The target is A3(2) glycogen metabolism cluster I from Agrococcus.

Target sequence: MQERSTNYGQIGITSQAEFERFIPRGFHLNEHRARIGHGRPRFDAAVAGLRTWQVQRLSGISVEVLPADAGDVYSPVIFDGDDVARGASYEKPTDYDATGAALLQPGDSAIQRIRVAGKQFQAPIRVISVLDEADSHTVTFGALEGHPEKGEERMRVTIGEDGAVHFELRVIWAPNAWWLRPTMPWFKRIQRKHHGRFMTALTKV

Starting antibody Fv, numbered sequentially along each chain: VH: EVQLVESGGGLVQPGGSLRLSCAASGFTFDDYIIHWVRQAPGKGLEWVASIDPDDGDTYYADSVKGRFTISADTSKNTAYLQMNSLRAEDTAVYYCARLDFDAFVLSDYWGQGTLVTVSS VL: DIQMTQSPSSLSASVGDRVTITCRASQSIFIFLAWYQQKPGKAPKLLIYSADTLQSGVPSRFSGSRSGTDFTLTISSLQPEDFATYYCQQLHLLPWTFGQGTKVEIK

Folding the sequences together gives this model.
Amino acid sequence: MQERSTNYGQIGITSQAEFERFIPRGFHLNEHRARIGHGRPRFDAAVAGLRTWQVQRLSGISVEVLPADAGDVYSPVIFDGDDVARGASYEKPTDYDATGAALLQPGDSAIQRIRVAGKQFQAPIRVISVLDEADSHTVTFGALEGHPEKGEERMRVTIGEDGAVHFELRVIWAPNAWWLRPTMPWFKRIQRKHHGRFMTALTKV
Amino acid sequence: EVQLVESGGGLVQPGGSLRLSCAASGFTFDDYIIHWVRQAPGKGLEWVASIDPDDGDTYYADSVKGRFTISADTSKNTAYLQMNSLRAEDTAVYYCARLDFDAFVLSDYWGQGTLVTVSS
Amino acid sequence: DIQMTQSPSSLSASVGDRVTITCRASQSIFIFLAWYQQKPGKAPKLLIYSADTLQSGVPSRFSGSRSGTDFTLTISSLQPEDFATYYCQQLHLLPWTFGQGTKVEIK
């Protein structure tokens, strides 16, 4: 998993100025914006949800996270009648939310498991970037090898001067699996359903 | 209790027109793609047309393109098939059905069918 | 268009027999295949979707399988109520084509 590459070439494209001019041939653009509440506490809760994979998890997607830099992992020494010594290692401290859940960081990977048509599909992704600003928080995900789609997904939470909190989704994608045809009517509906779930996920945090 | 009820079938001369209706209940109408599938007497099943009520996209079999028009009225939970320039080979029982996206199937629920007969 | 070649066109079997119906796609359709049962004068009923997933409420004697472009519906022990015509349908690419049907008659 950690050795998988992103499956598209224009990494970071969803945040480039005039990004629409740089969309590769054969890629599609989906953009959505929705109001998810009001006030700074609402913004903070939404950002915490975004940083703890709650957009995916509250959308019915199983997420197995593989943190970046997993090569150096602190292992406790366990004694049970025999000495079992493992090489001690130390990861960089991971940020946590108020409940103790690990916050996502650039370079973290995740296996998303999506149930469709009685079958489970794997959709591996990597956190490309996290941008933390006073009134805006943005996480960008890139698809990895093995994902049915290729491309990039940007999730952003904003708070305006009027206190309105918005969630924004920008996806630039193309088919990757041989069986995926974007012209199939049911695929468009399934994709639209999943994106709609993303747009309401953070209203639940 | 999901229900789909077709109506509007009957006898019509070649070149004539009919409008079929598919009244839906027991589910959120615009959450599903609605399909028309026909079966000529003693023959197999043939997909005819589909509509996605959410965005209005429509799809047609080549045998009916330009002659049939599928539409939906979400305020009435009803899909329609306007059939123009009817031919003898359009004689069939016409079923409406909904697509369950979790199943990737044409339909988990079907109406009872309505008979269209095109004859001189 | 993707052609679905279904065989046999008809068969006769006794209650308790194992029945196998085959459907071949003219090109790869991955898992996007459904099986339907239709009794005379009735609308079709979904049995199997995604090639091998049993629809809710369908008896477990029905099963589906896939090998490449070959798909099989199996009834492990035929019952009197299984007298019907069976259709496969591909749901990969438009037009969503059906097989020609297999009529199952009970001896």

However plausible, the structures and binding effects described here are computed predictions, not measurements.

## Round 1: heavy F104D, light T53N

Q: Heavy Phe104 in CDR-H3 rests against target Val116, Ala117, Trp186 and Ile190, while light Thr53 in CDR-L2 hydrogen-bonds to target Lys119. Is the F104D/T53N variant predicted to bind worse than the starting design?

A: No, it is predicted to bind better, and it becomes the current lead. Heavy Asp104 forms a salt bridge with target Arg115 and a backbone hydrogen bond with Gly118. Light Asn53 keeps the bond to target Lys119 and adds one to Gly118. These polar contacts apparently outweigh the lost hydrophobic packing, though neither mutation can be credited alone.

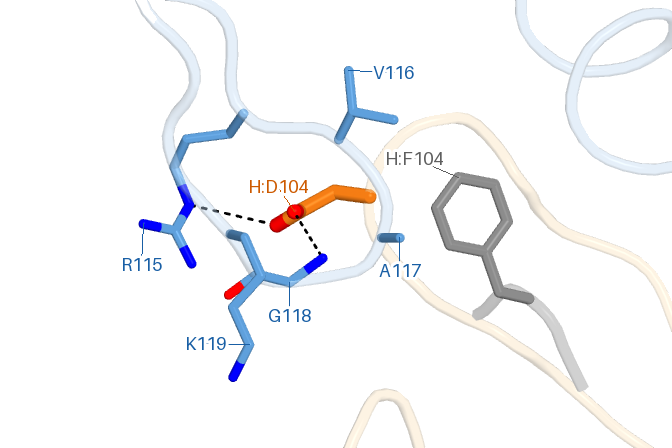
Heavy F104D beside target Arg115 to Lys119, with the old binder laid onto the new pose, the old side chain gray, the new one orange and target residues blue. The close-ups each come from a single predicted structure, whose polar contacts are dashed; some don't hold up in repeat predictions, and the text doesn't count them.

## Round 2: heavy D52N/D104R

Q: Heavy Asp52 in CDR-H2 pairs with target Arg189 and Arg192, and heavy Asp104 with target Arg115. Does D52N/D104R make the modelled binder stickier?

A: No, it is predicted to be far less sticky than the current lead. No reliable pose emerges, so the new contacts are unknown. Removing two negative charges and adding a positive one probably suits this arginine-rich surface poorly.

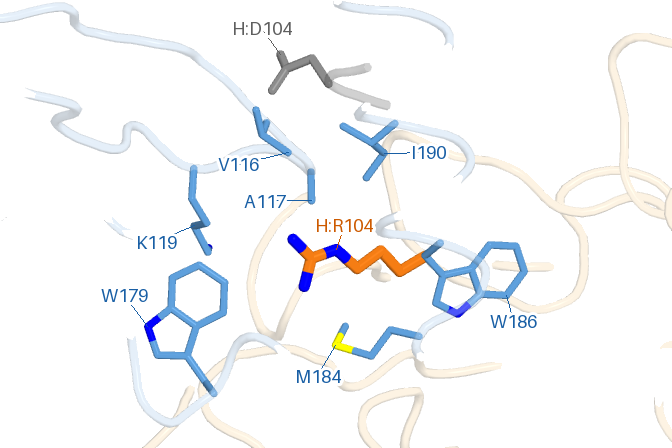
Heavy D104R, with the variant laid onto the earlier design's pose, near target Val116, Ala117, Trp186 and Ile190.

## Round 3: heavy I33F, light F30Y

Q: Heavy Ile33 in CDR-H1 touches target Pro185, Trp186 and Arg189, and light Phe30 in CDR-L1 touches target Phe121, Trp178 and Trp179. Would you expect I33F/F30Y to help engagement?

A: No, predicted engagement seems unaffected, and the current lead stays. Heavy Phe33 meets the same partners, while light Tyr30 keeps both target tryptophans but loses Phe121. The extra bulk appears to find nothing new to grip.

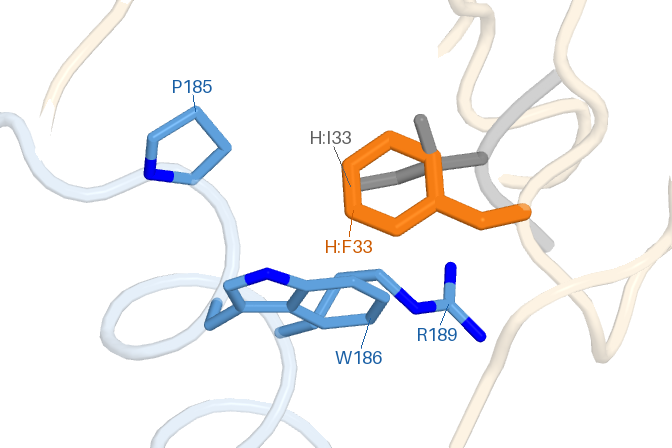
Heavy I33F with target Pro185, Trp186 and Arg189.

## Round 4: light L94I

Q: Light Leu94 in CDR-L3 leans on target Pro185. How would you characterise the effect of L94I on binding?

A: Neutral: computed binding is essentially unaltered, and the mutation is not kept. Light Ile94 makes no consistent target contact, suggesting that the leucine's contact contributes little.

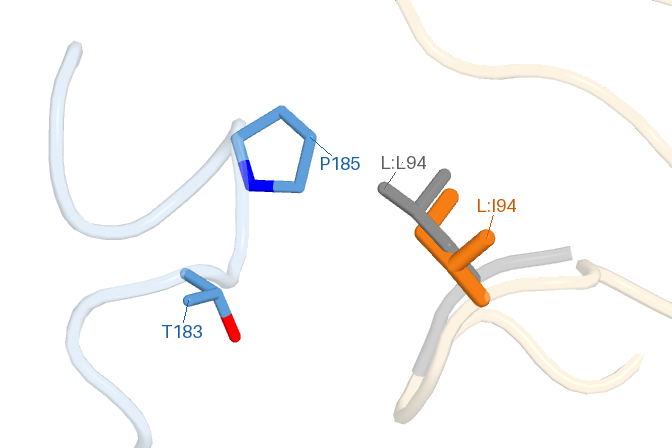
Light L94I with target Thr183 and Pro185.

## Round 5: heavy D104E, light N53Y

Q: Heavy Asp104 engages target Arg115 and Gly118, and light Asn53 hydrogen-bonds to target Gly118 and Lys119. Is the D104E/N53Y variant predicted to bind worse than the current lead?

A: Yes, the prediction is worse, so both are dropped. Heavy Glu104 still touches target Arg115 but loses the salt bridge, and its backbone bond moves to Ala117. Light Tyr53 lies against target Gly118 without either hydrogen bond. Shorter polar side chains seem to fit here, although the two effects cannot be separated.

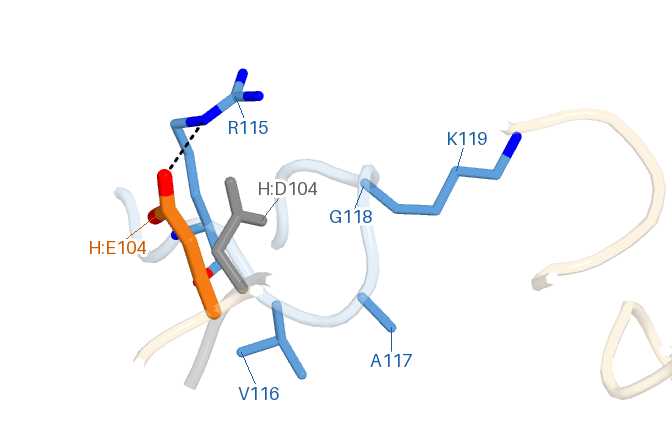
Heavy D104E with target Arg115 to Lys119.

## Round 6: heavy H35Y

Q: Heavy His35 in CDR-H1 sits against target Trp186. Does H35Y make the modelled binder stickier?

A: No, it is predicted to be about equally sticky, and the histidine stays. Heavy Tyr35 has no lasting contact. Elsewhere, heavy Asp100 trades a salt bridge with target Arg189 for one with Lys193, and backbone hydrogen bonds appear, so gains and losses may cancel.

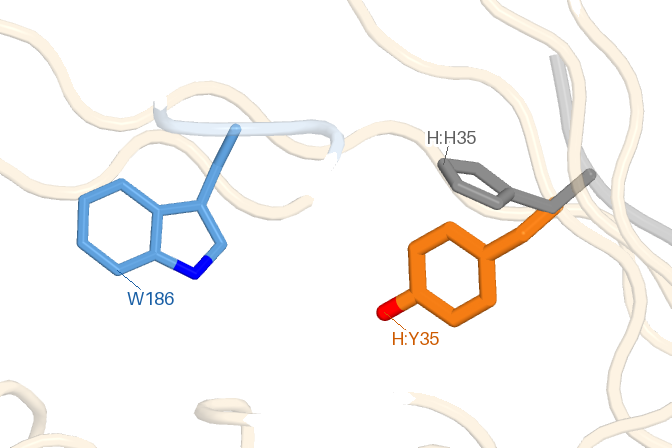
Heavy H35Y with target Trp186.

## Round 7: heavy D31E, light W96I

Q: Heavy Asp31 in CDR-H1 bonds through its backbone to target Arg189, and light Trp96 in CDR-L3 covers target Pro185 and Trp186. Would you expect D31E/W96I to help engagement?

A: No, modelled engagement seems unaffected, and neither is retained. Heavy Glu31 preserves the backbone bond, which needs no particular side chain. Light Ile96 loses steady contact, but light Phe32 now reaches target Trp186, perhaps compensating.

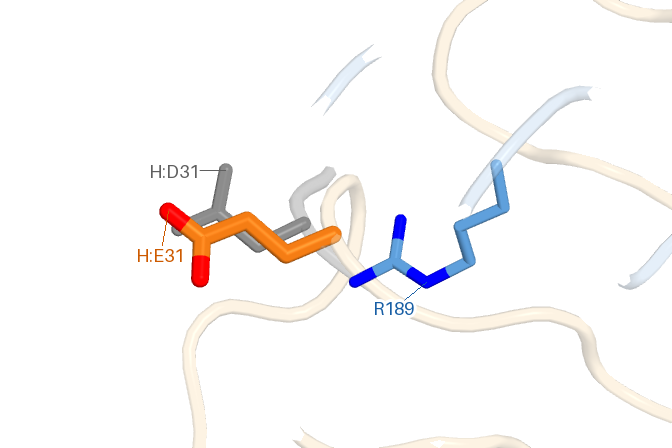
Heavy D31E with target Arg189.

## Round 8: heavy D102Y

Q: Heavy Asp102 in CDR-H3 has no stable target contact in the current lead. How would you characterise the effect of D102Y?

A: Unfavourable: predicted binding suffers, so the aspartate remains. Heavy Tyr102 finds no partner either, and light Tyr49 loses touch with target Ala117. The contacts do not readily explain this result, though losing a negative charge near a basic surface may matter.

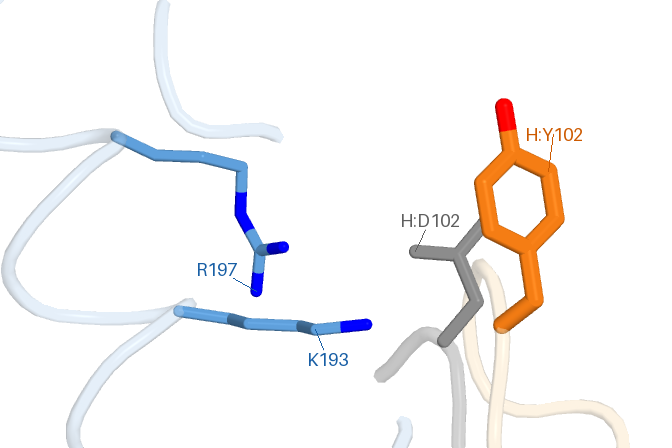
Heavy D102Y with target Lys193 and Arg197.

## Round 9: light H92F

Q: Light His92 in CDR-L3 hydrogen-bonds to the backbone of target Trp179 and touches Met184. Is the H92F variant predicted to bind worse than the current lead?

A: No, it is predicted to bind better, and it becomes the current lead. Light Phe92 gives up the hydrogen bond and nestles among target Trp178, Trp179, Pro182 and Thr183. A nonpolar ring probably suits this largely hydrophobic patch. Heavy Asp52, Asp102 and Ala103 also gain contacts with target Lys188, Arg197 and His194, respectively.

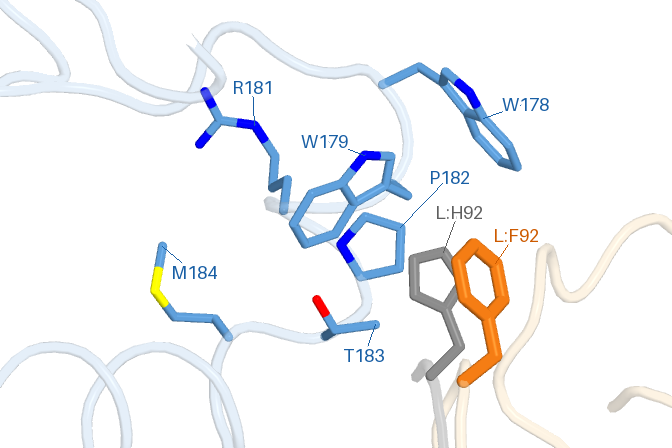
Light H92F with target Trp178, Trp179 and Arg181 to Met184.

## Round 10: heavy Y59W/D100E

Q: Heavy Tyr59 in CDR-H2 touches target Pro185 and hydrogen-bonds to Lys188, while heavy Asp100 in CDR-H3 forms salt bridges with target Arg189 and Lys193. Does Y59W/D100E make the modelled binder stickier?

A: No, predicted stickiness is about equal, and the current lead stands. Heavy Glu100 keeps the salt bridges, so charge may matter more than length here. Heavy Trp59 replaces the hydrogen bond with packing against target Lys188.

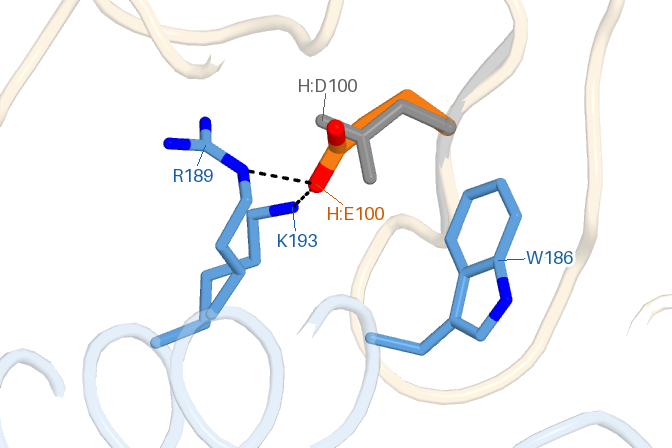
Heavy D100E with target Trp186, Arg189 and Lys193.

## Round 11: light S50L

Q: Light Ser50 in CDR-L2 hydrogen-bonds to the backbone of target Ala117 and, through its own backbone, to target Lys119. Would you expect S50L to help engagement?

A: No, it is expected to hinder engagement and is discarded. Light Leu50 touches both residues but bonds to neither, and heavy-chain contacts with target His194 and Arg197 disappear. Hydrophobic bulk seems a poor substitute for the serine's hydrogen bonds.

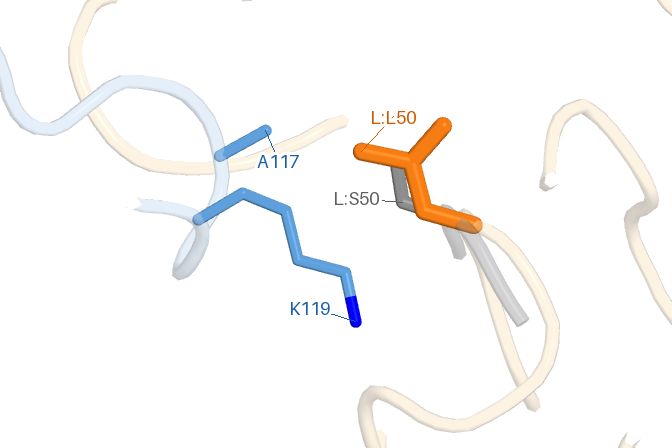
Light S50L with target Ala117 and Lys119.

## Round 12: heavy Y32D, light W96L

Q: Heavy Tyr32 in CDR-H1 only grazes target Arg189, and light Trp96 lies against target Pro185 and Trp186. How would you characterise the effect of Y32D/W96L?

A: Unfavourable: computed binding suffers, and neither is kept. Heavy Asp32 gains salt bridges with target Arg189 and Lys193, but light Leu96 merely brushes target Met184, and heavy Ile33 leaves target Trp186. Lost packing may outweigh the new charge pairs, though neither mutation is tested alone.

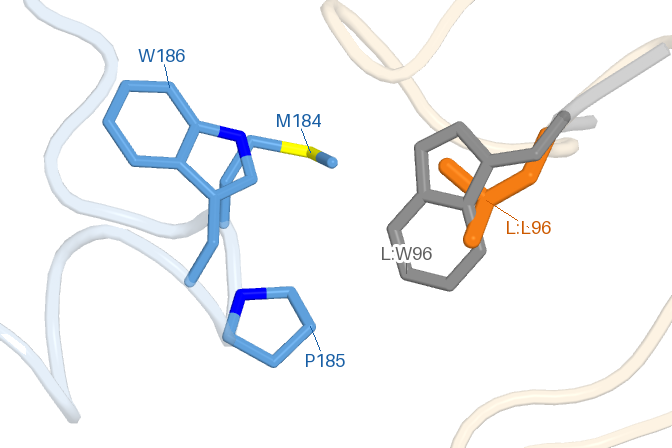
Light W96L with target Met184, Pro185 and Trp186.

## Round 13: light S50N

Q: Light Ser50 holds target Ala117 and Lys119 by hydrogen bonds. Is the S50N variant predicted to bind worse than the current lead?

A: Yes, predicted binding is worse, and the serine stays. Light Asn50 keeps the bond to target Ala117 but not to Lys119, and heavy-chain contacts with target His194 and Arg197 vanish again. Since polar and nonpolar replacements both lose ground, small size probably matters.

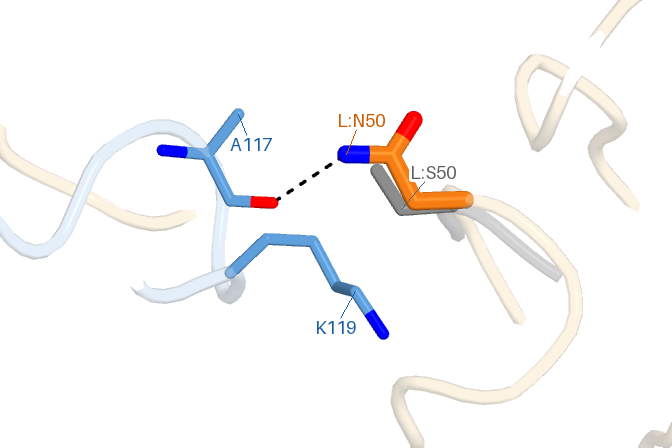
Light S50N with target Ala117 and Lys119.

## Round 14: light D52F/F92Y

Q: Light Asp52 in CDR-L2 forms a salt bridge with target Lys119, and light Phe92 contacts target Trp178, Trp179, Pro182 and Thr183. Does D52F/F92Y make the modelled binder stickier?

A: No, it is predicted to be less sticky and is set aside. Light Tyr92 keeps the same neighbours, but light Phe52 has no steady partner, and light Ser50 and Asn53 lose their bonds to target Lys119. Disruption around that lysine is the likelier cause, though the added hydroxyl could contribute.

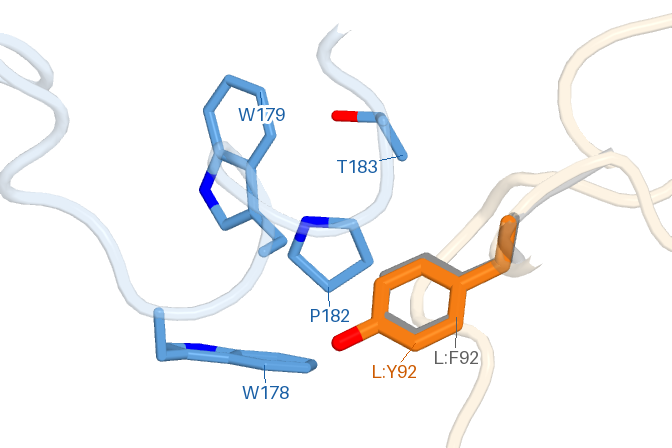
Light F92Y with target Trp178, Trp179, Pro182 and Thr183.

## Round 15: light W96F

Q: Light Trp96 spans target Pro185 and Trp186. Would you expect W96F to help engagement?

A: No, it is predicted to hinder engagement, so the tryptophan remains. The smaller light Phe96 reaches only target Pro185, and losing Trp186 may be the cost. Isoleucine is tolerated in round 7, but in an earlier design, alongside another mutation, and with light Phe32 picking up target Trp186.

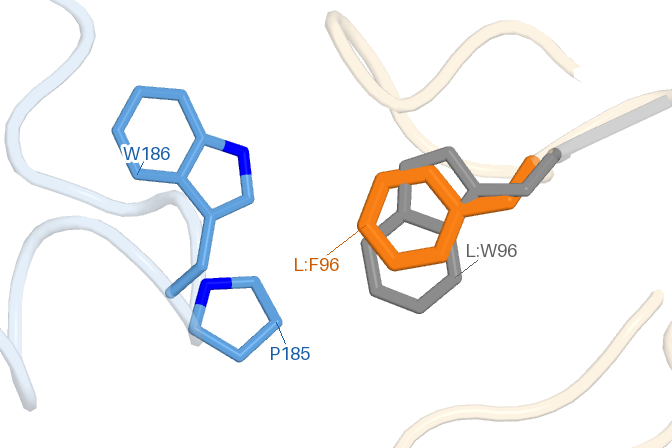
Light W96F with target Pro185 and Trp186.

## Round 16: heavy D31E, light L91D

Q: The backbone of heavy Asp31 bonds to target Arg189, while light Leu91 in CDR-L3 presses against target Trp186 and bonds to it through its own backbone. How would you characterise the effect of D31E/L91D?

A: Unfavourable: modelled binding suffers, and the current lead is unchanged. Heavy Glu31 keeps its bond, and light Asp91 still touches and hydrogen-bonds to target Trp186, but contacts with target Pro182, Lys188 and Arg197 are lost elsewhere. Because D31E is part of a neutral pair in round 7, suspicion falls on placing a charge against the tryptophan ring.

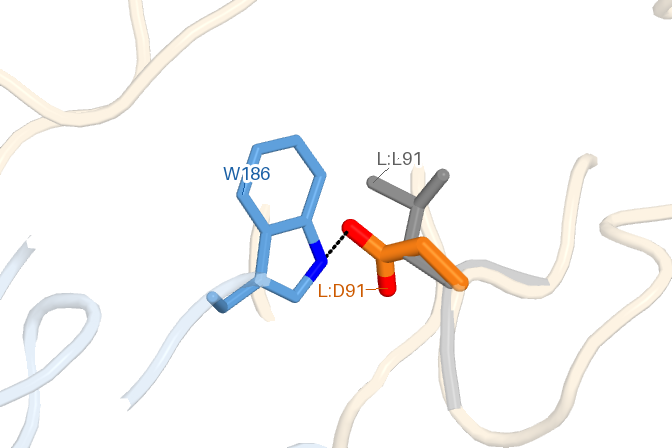
Light L91D with target Trp186.

## Round 17: light F32L

Q: Light Phe32 in CDR-L1 contacts target Trp179 and Thr183. Is the F32L variant predicted to bind worse than the current lead?

A: No, the prediction is about equivalent, and the mutation is not adopted. Light Leu32 retains only target Thr183, while heavy Asp104 gains a backbone bond with target Ala117. An aromatic ring seems dispensable here.

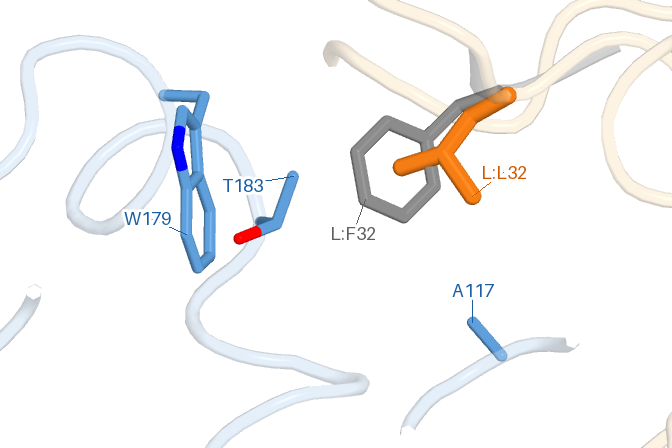
Light F32L with target Ala117, Trp179 and Thr183.

## The resulting design

The best design comes from round 9. It carries heavy F104D and light T53N/H92F, has a confidently modelled interface, and is predicted to bind far better than the start.

Its sequence: VH: EVQLVESGGGLVQPGGSLRLSCAASGFTFDDYIIHWVRQAPGKGLEWVASIDPDDGDTYYADSVKGRFTISADTSKNTAYLQMNSLRAEDTAVYYCARLDFDADVLSDYWGQGTLVTVSS VL: DIQMTQSPSSLSASVGDRVTITCRASQSIFIFLAWYQQKPGKAPKLLIYSADNLQSGVPSRFSGSRSGTDFTLTISSLQPEDFATYYCQQLFLLPWTFGQGTKVEIK

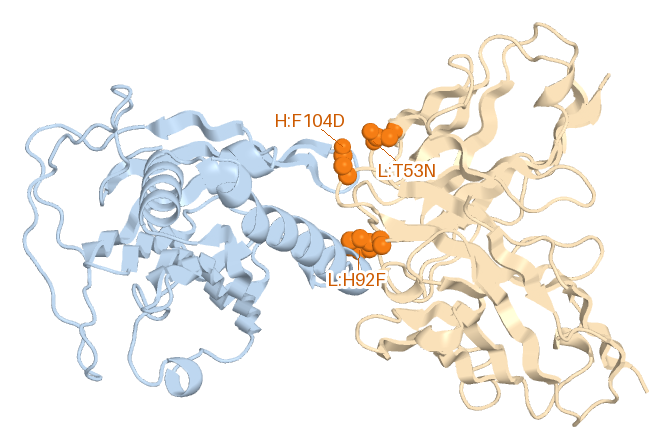
The final complex, with the target pale blue, the binder pale orange and side chains that differ from the start as orange spheres.

## What this target wants

The predictions favour acidic side chains facing the target's basic helix. Heavy Asp52, Asp54, Asp55, Asp57 and Asp100 together meet target Lys188, Arg189, Arg192 and Lys193, and heavy Asp102 is preferred to tyrosine even without a salt bridge.

Around target Arg115 to Lys119, they favour short polar residues: heavy Asp104 and light Ser50, Asp52 and Asn53. Of these, only the serine's position is tested alone.

From target Trp178 to Trp186, they favour hydrophobic packing, most clearly by light Phe92 and, alongside it, light Trp96, with light Leu91 probably contributing. Light positions 32 and 94 and heavy position 35 tolerate the replacements tried, without predicted gain.

The predictions argue against making the heavy-chain acidic patch more positive, enlarging the small CDR-L2 residues, and uncovering target Trp186 or placing a charge against it.